# Side-chain changes in an antibody Fv against a Kushneria DUF3892 protein

The binder, an antibody Fv, covered a surface of a DUF3892 domain-containing protein from Kushneria made up of a loop, neighbouring strands, the edge of a helix and the end of the chain. Nothing here was made or assayed: all structures and binding effects were computed.

Target sequence: MHYRRVMATGCDPRGRITRLCNFSTGWVLVTATQAIREIETGRCQYYIQDDCGSSDLIVTRDREGCQLQVDPAGASRITLVNLLNC

Starting Fv: VH: QVQLQESGPGLVKPSETLSLTCTVSGGSISSGLQQWGWIRQPPGKGLEWIGSIVLGRLTLYNPSLKSRVTISVDTSKNQFSLKMNSMTAADTAVYYCARTTYHLSDSEEYIEPSEFAYWGQGTLVTVSS VL: QSALTQPPSVSGAPGQRVAISCTGSSANSGLGSYVHWYQQLPRTAPKLLIYGNNKRPSGVPDRFSGSQSGTSASLVITGLQPEDEADYFCQSQDEVHDYRVFGTGTKVTVL

A model of the two together, with the target as the first chain:
Amino acid sequence: MHYRRVMATGCDPRGRITRLCNFSTGWVLVTATQAIREIETGRCQYYIQDDCGSSDLIVTRDREGCQLQVDPAGASRITLVNLLNC
Amino acid sequence: QVQLQESGPGLVKPSETLSLTCTVSGGSISSGLQQWGWIRQPPGKGLEWIGSIVLGRLTLYNPSLKSRVTISVDTSKNQFSLKMNSMTAADTAVYYCARTTYHLSDSEEYIEPSEFAYWGQGTLVTVSS
Amino acid sequence: QSALTQPPSVSGAPGQRVAISCTGSSANSGLGSYVHWYQQLPRTAPKLLIYGNNKRPSGVPDRFSGSQSGTSASLVITGLQPEDEADYFCQSQDEVHDYRVFGTGTKVTVL
């Protein structure tokens, strides 16, 4: 299990997360589709972190498919769409 | 074709603030995932990363220097700058600006860093009384 | 200052193999996922030599190779040439605290 800190996100015009970015480790950009696959297979866990703490990203499903969102049980206060855009 | 050139004073008095500028040609400083960094090297010694800026505004700093360093961007001039407060003789060094590049991973599932592939020629900054 | 540890110098005759180690210190959390290497010829800026542990940028001869195993990384130069006489620095990153760290540097001398 690899833990990966998310520092920025990209969105489509509807505000859905399409990509995750990091600028200080061994990855720079991964698509949301690939990140979802990695979370669901247990290969990677993605998280955000701020001064308040850490929160994992979780996969949710709606009528339009899988999406990433912040686990509401986490300690961080920043949302995915409010991170810096990459 | 990306070229970087450092400019600024070569002599700084103790306790004063160093101000250096890196002028970038052959590419835009405000686009892409490249990081724009400052690295220094005291004479005869090793390299020390000072900090980087990415996406025109996200700064990452060496924690040992963070309290006295500011990196900023002037997109209209295609430049990024270093300010370092409270200079001492230990800060005498050649200062380099540099840019990262990146590559598609072996699995083609990620973009991964290739790190500092482009460097300026360096500028010596001496701190003396 | 949390520099990665490298031997201060190594030497070899032309045609020989030399290896340079890069390790985390007890003050560091060790090496990150990837280690990169730079060559610095006298009075010049560093040049990226190896990235992502073992990949060579275009123009770098295949006698330069890199590897990482656990808390240690290595740069190997085979078929040592007089022009390889330079300083070599490793670089990794602290993936928890988002900063880059260089090694202490190794002078390679060609005898």

Numbering runs sequentially along each chain, without an antibody numbering scheme. Binder residues carry the prefix VH or VL; all others belong to the target.

In the starting model, VH L33, Q35, V54, L55, L58 and L60 of the binder gathered around the target's F23. CDR-H3 ran alongside V28 and L29, while VL met the S24–G26 loop and R5.

## VH L60E

Predicted binding was weaker with VH L60E than in the starting design. The CDR-H2 leucine had packed against M7 and F23. Glutamate kept M7 and formed a salt bridge with R5 but lost F23, suggesting that the charge pair did not repay the loss of nonpolar cover on the ring. The start remained the running best.

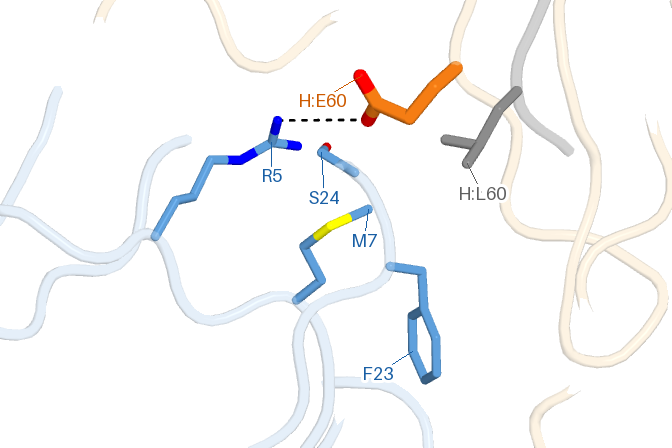
VH L60E near R5, M7, F23 and S24, with the old side chain gray, the new one orange and target residues blue. Each close-up shows one of several predicted models, with close polar atoms joined by dashes; the text counts only contacts that most of the models share.

## VL G32D

The VL G32D mutant came out ahead in the prediction and became the running best. The CDR-L1 glycine had made no steady contact. Aspartate formed a salt bridge with R4, a hydrogen bond with H2 and a backbone hydrogen bond with G26, and packed against H2, G26 and W27. VL L31 also reached H2. An acid plausibly suited this basic corner, although replacing a flexible glycine may itself have steadied the loop.

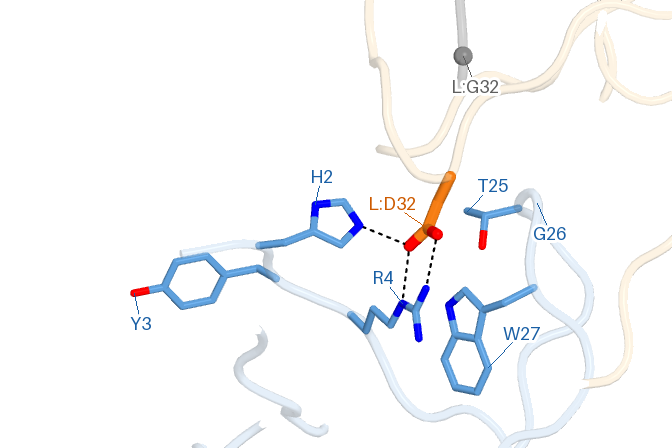
VL G32D with H2, Y3, R4, T25, G26 and W27, the old binder superposed on the new pose.

## VH I111L and VL D32W

Combining VH I111L with VL D32W left predicted affinity about the same, and neither was kept. In CDR-H3, leucine preserved the backbone hydrogen bonds to V28 and L29 but packed only against L29. Tryptophan lost all of the aspartate's contacts, while VH E109 gained a hydrogen bond to Q34. The contacts did not explain why so much was lost so cheaply, and the result cautioned against treating the aspartate as essential.

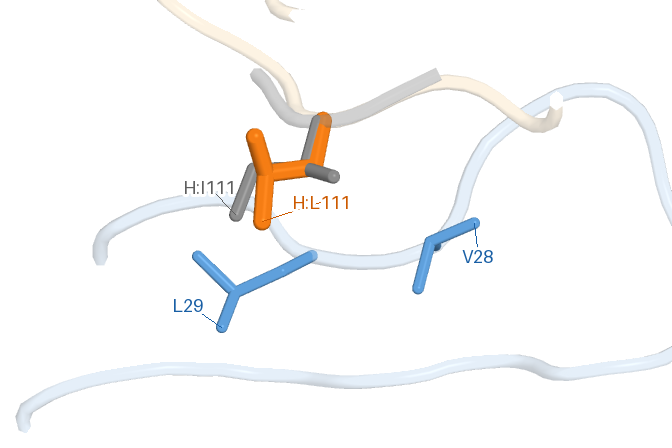
VH I111L beside V28 and L29.

## VH L55I

Predicted affinity decreased with VH L55I, which was discarded. This CDR-H2 leucine had touched F23, L84 and C86; isoleucine made no steady contact. VH R57 moved from L84 to F23 and the N85 backbone, and VH L60 lost F23. The two isomers are similarly hydrophobic, so branching nearer the backbone probably spoiled the fit.

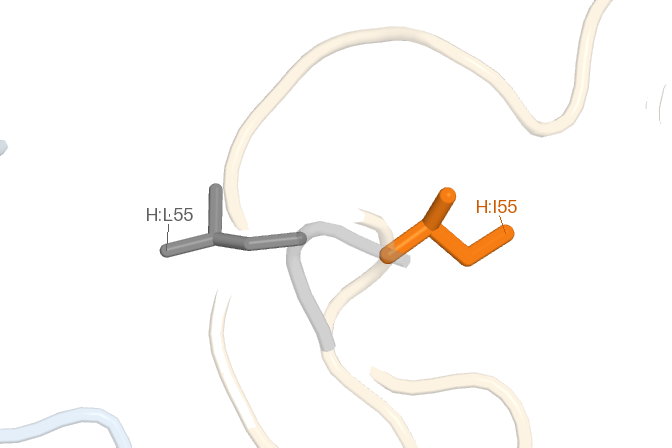
VH L55I with the old binder superposed on the new pose and no target residue near enough to draw.

## VH R57V

VH R57V came out behind the running best in the prediction. Arginine in CDR-H2 had rested against L84, whereas valine touched F23. VH L55 lost both F23 and L84, and VH L33 lost V28. The new hydrophobic contact apparently came at its neighbours' expense, and the change was dropped.

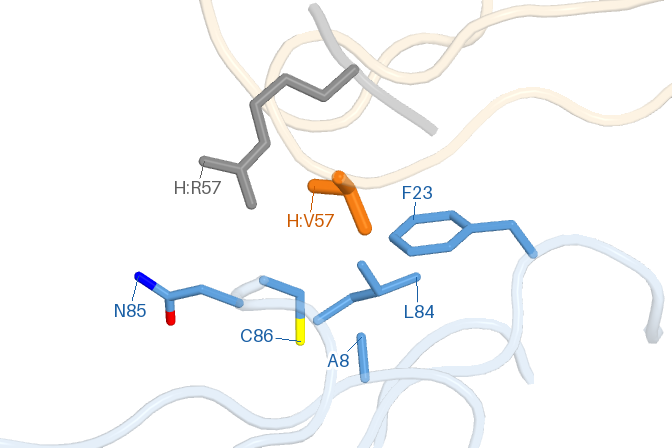
VH R57V with A8, F23, L84, N85 and C86, the old binder superposed on the new pose.

## VH R57Y

With VH R57Y, predicted binding was weaker and arginine stayed. Tyrosine also traded L84 for F23, while VH Q35 and VH L55 lost their packing on that ring. Since a small and a large side chain behaved alike, the shared rearrangement seemed a likelier cause than size.

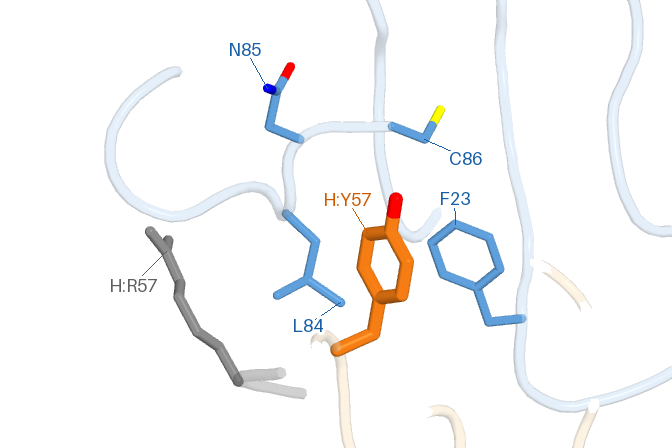
VH R57Y with F23, L84, N85 and C86.

## VH L33F and VH L55Q

Together, VH L33F and VH L55Q came out far behind in the prediction and were rejected. The CDR-H1 leucine had packed against F23, V28 and L29, and the CDR-H2 leucine against F23, L84 and C86. The mutant could not be placed reliably on the target, so its contacts were unknown. Added bulk, added polarity or both may have disrupted the cluster around F23.

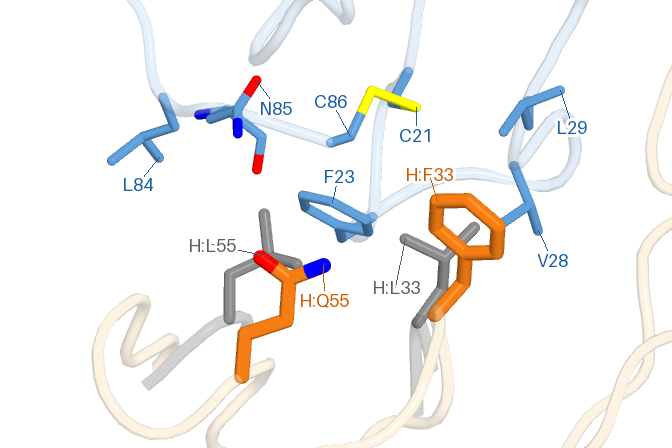
VH L33F and VH L55Q with C21, F23, V28, L29, L84, N85 and C86.

## VH L55I and VH E109M

Pairing VH L55I with VH E109M decreased predicted affinity, and neither was retained. Isoleucine again lost the leucine's contacts. In CDR-H3, methionine kept glutamate's packing on Q34 and gained a backbone hydrogen bond with T31, but gave up a salt bridge with R37 present in the running best. VH L55I had been unfavourable alone, so the methionine's own effect remained unclear.

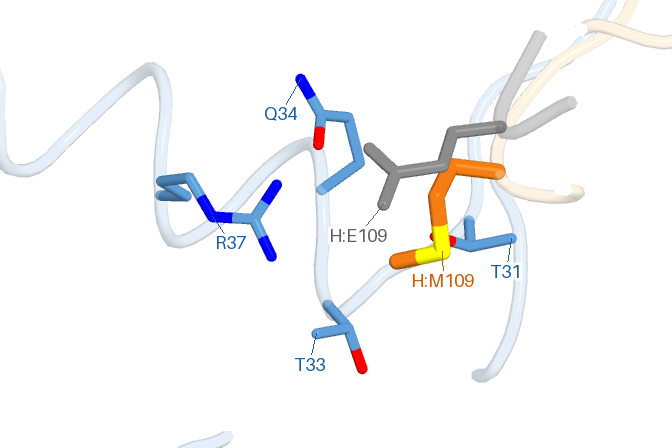
VH E109M with T31, T33, Q34 and R37.

## VH I111L and VL D98E

Predicted binding was stronger with VH I111L and VL D98E, and both entered the running best. Leucine again kept the backbone bonds while losing packing on V28. In CDR-L3, glutamate preserved the R5 salt bridge, hydrogen-bonded to S24 through backbone and added a hydrogen bond to N22. The longer acid may have reached this polar patch more comfortably, but this mutant alone could not separate the changes.

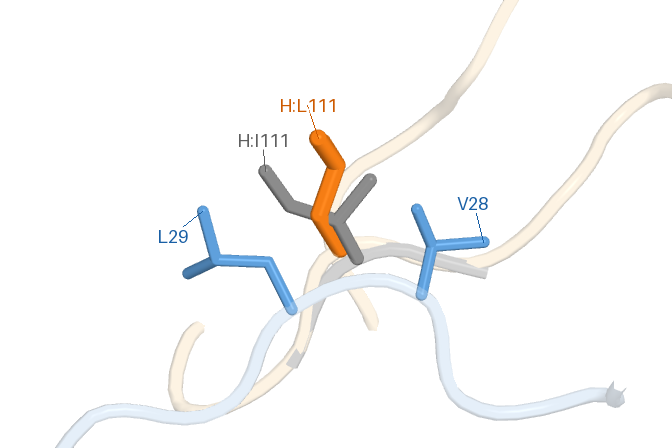
VH I111L next to V28 and L29.

## VH P113G

VH P113G increased predicted affinity and was carried forward. The CDR-H3 proline had packed against G26 and V28; glycine instead made a backbone hydrogen bond with G26. VH L33 also regained V28 and L29. Proline has no backbone NH, so freeing that donor probably let CDR-H3 pair further along the target's backbone.

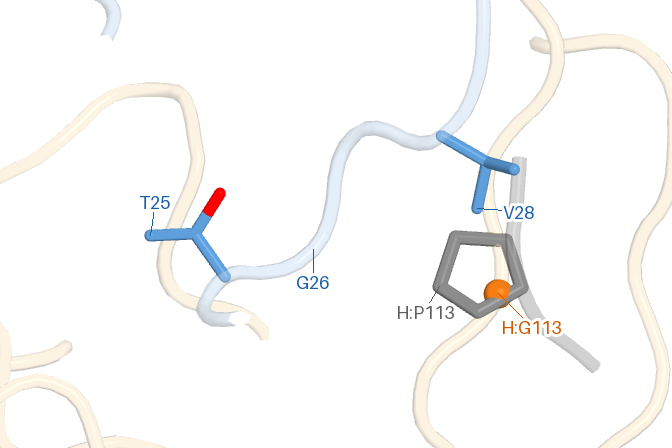
VH P113G with T25, G26 and V28.

## VH L111I

The reversal VH L111I came out level in the prediction, so leucine stayed. Isoleucine restored packing on V28 and kept the backbone bonds to V28 and L29. Either isomer appeared to serve, which pointed to VL D98E as the likelier source of the earlier paired gain.

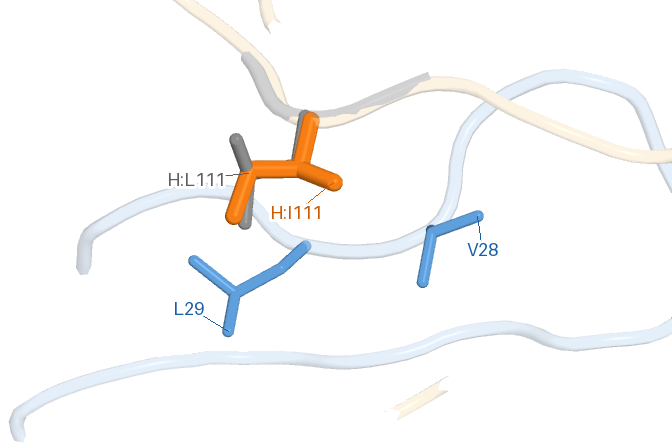
VH L111I alongside V28 and L29.

## VH R57N

Predicted binding was essentially unchanged by VH R57N, which was not adopted. Asparagine packed against L84 as arginine had, and VH L55 kept its contacts. Set beside valine and tyrosine, this suggested that staying on L84 without disturbing the F23 cluster mattered more than positive charge.

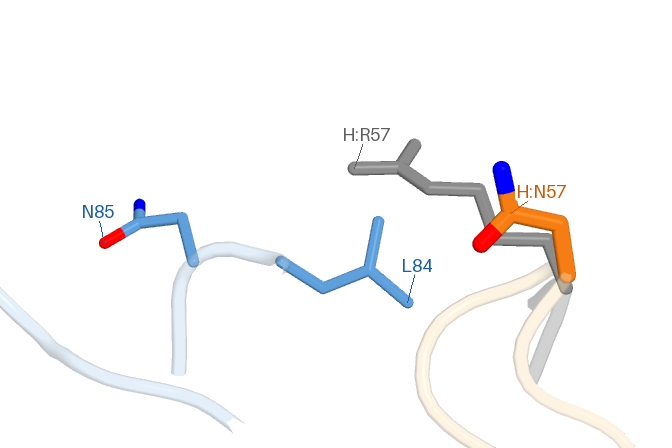
VH R57N with L84 and N85.

## VH G113M

VH G113M made little difference to predicted affinity, and glycine remained. Methionine kept the backbone bond with G26 and added packing on G26 and V28, though VH Q35 lost its packing on F23. There was room for a side chain, consistent with the backbone NH being more useful than glycine's small size.

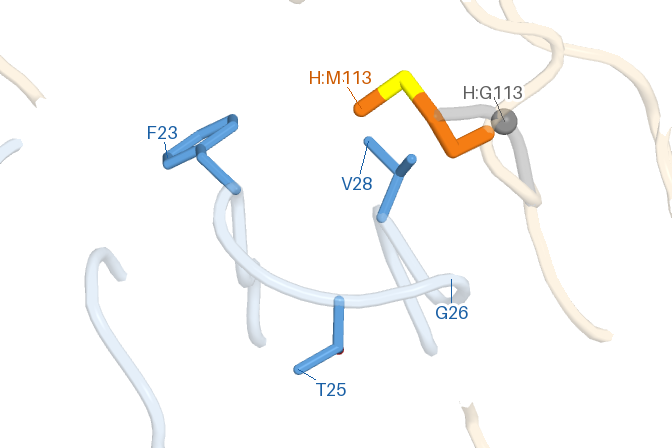
VH G113M with F23, T25, G26 and V28.

## VH Y110W

The VH Y110W mutant tied with the running best in the prediction and was set aside. The CDR-H3 tyrosine had hydrogen-bonded to R4 and E38 and packed against R4, V30 and E38. Tryptophan retained only the packing on R4 and V30. Those hydrogen bonds apparently contributed little, perhaps because water could satisfy the same groups.

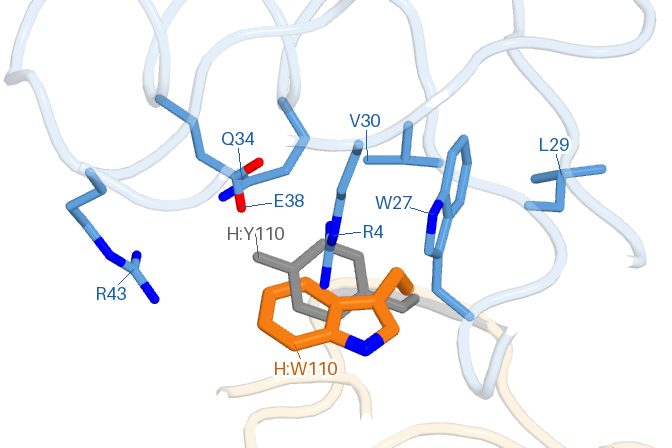
VH Y110W with R4, W27, L29, V30, Q34, E38 and R43.

## VH Y110A

With VH Y110A, predicted affinity held about steady, and tyrosine was retained. Alanine touched only V30, while VH E109 exchanged packing on Q34 for a salt bridge with R37. That bridge may have compensated, but the aromatic ring seemed less important than its many contacts implied.

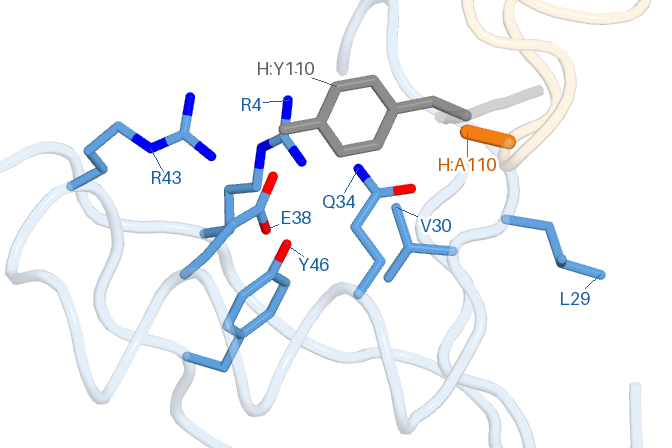
VH Y110A with R4, L29, V30, Q34, E38, R43 and Y46.

## VL L31P

VL L31P left predicted binding much as it was and was not kept. Proline packed against H2 just as the CDR-L1 leucine had, although VL D32 lost its packing on R4. Either nonpolar residue seemed adequate for this contact.

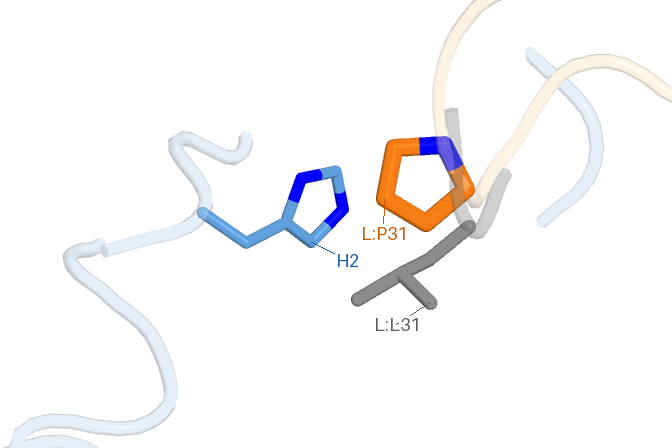
VL L31P beside H2.

## VH E108P

Predicted affinity increased with VH E108P, giving a new running best. Neither glutamate nor proline made steady contact from this CDR-H3 position. However, the adjacent VH E109 gained hydrogen bonds with T31, including one between backbones, and VH L33 reached C86. Proline restricts backbone rotation and may have held the loop in a shape suited to T31.

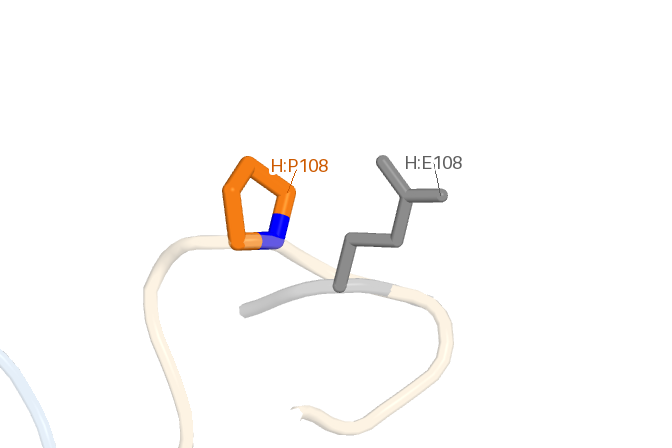
VH E108P, with no target residue near enough to draw.

## VH G113P

Restoring proline through VH G113P made predicted binding weaker, so glycine stayed. Proline packed against G26, W27 and V28 but lost the backbone hydrogen bond with G26. Glycine and methionine had both made that bond, supporting the inference that it outweighed the extra packing.

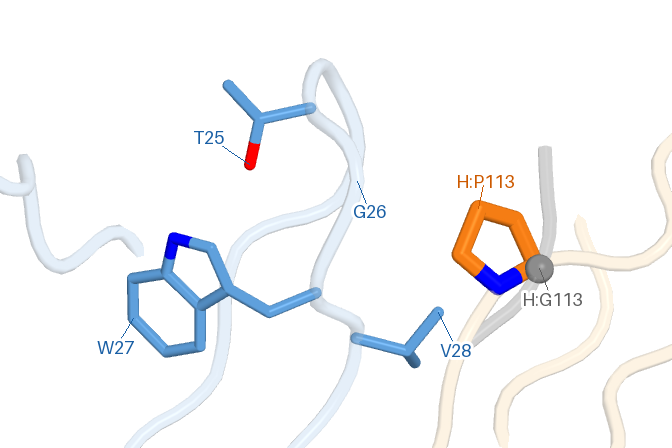
VH G113P with T25, G26, W27 and V28.

## The resulting design

The overall best carried VH E108P, I111L and P113G together with VL G32D and D98E. It came out far ahead of the start in the prediction, with a confidently modelled interface.

Final Fv: VH: QVQLQESGPGLVKPSETLSLTCTVSGGSISSGLQQWGWIRQPPGKGLEWIGSIVLGRLTLYNPSLKSRVTISVDTSKNQFSLKMNSMTAADTAVYYCARTTYHLSDSPEYLEGSEFAYWGQGTLVTVSS VL: QSALTQPPSVSGAPGQRVAISCTGSSANSGLDSYVHWYQQLPRTAPKLLIYGNNKRPSGVPDRFSGSQSGTSASLVITGLQPEDEADYFCQSQDEVHEYRVFGTGTKVTVL

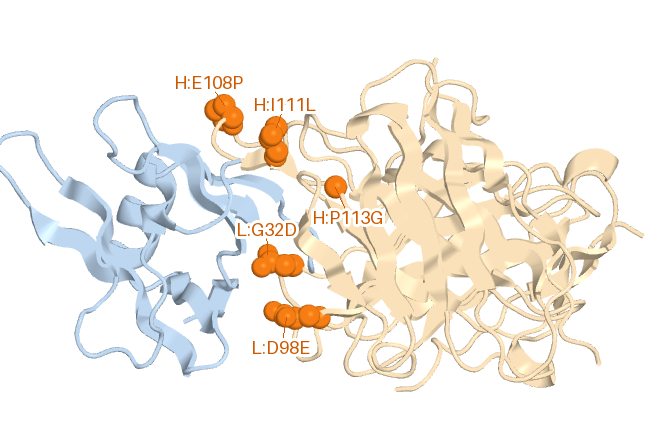
The final complex, with the target pale blue, the binder pale orange and side chains that differ from the start as orange spheres.

## What the predictions favored against this target

The predictions favored an intact, largely aliphatic cluster around the target's F23 and L84, with leucines at VH 33, 55, 58 and 60. VH 57 did best with arginine or asparagine resting on L84.

In CDR-H3, they favored backbone pairing with G26, V28, L29 and T31. That meant a free NH at VH 113, leucine or isoleucine at VH 111, and proline at VH 108, which seemed to act indirectly. VH 110 tolerated both large and small side chains.

On VL, acids suited the basic patch: glutamate at VL 98 facing R5 and, with less certainty about the reason, aspartate at VL 32 facing H2 and R4.

The changes to avoid were proline at VH 113 and those that disturbed the F23 cluster: glutamate at VH 60, isoleucine at VH 55, valine or tyrosine at VH 57, and above all the combination of VH L33F and VH L55Q.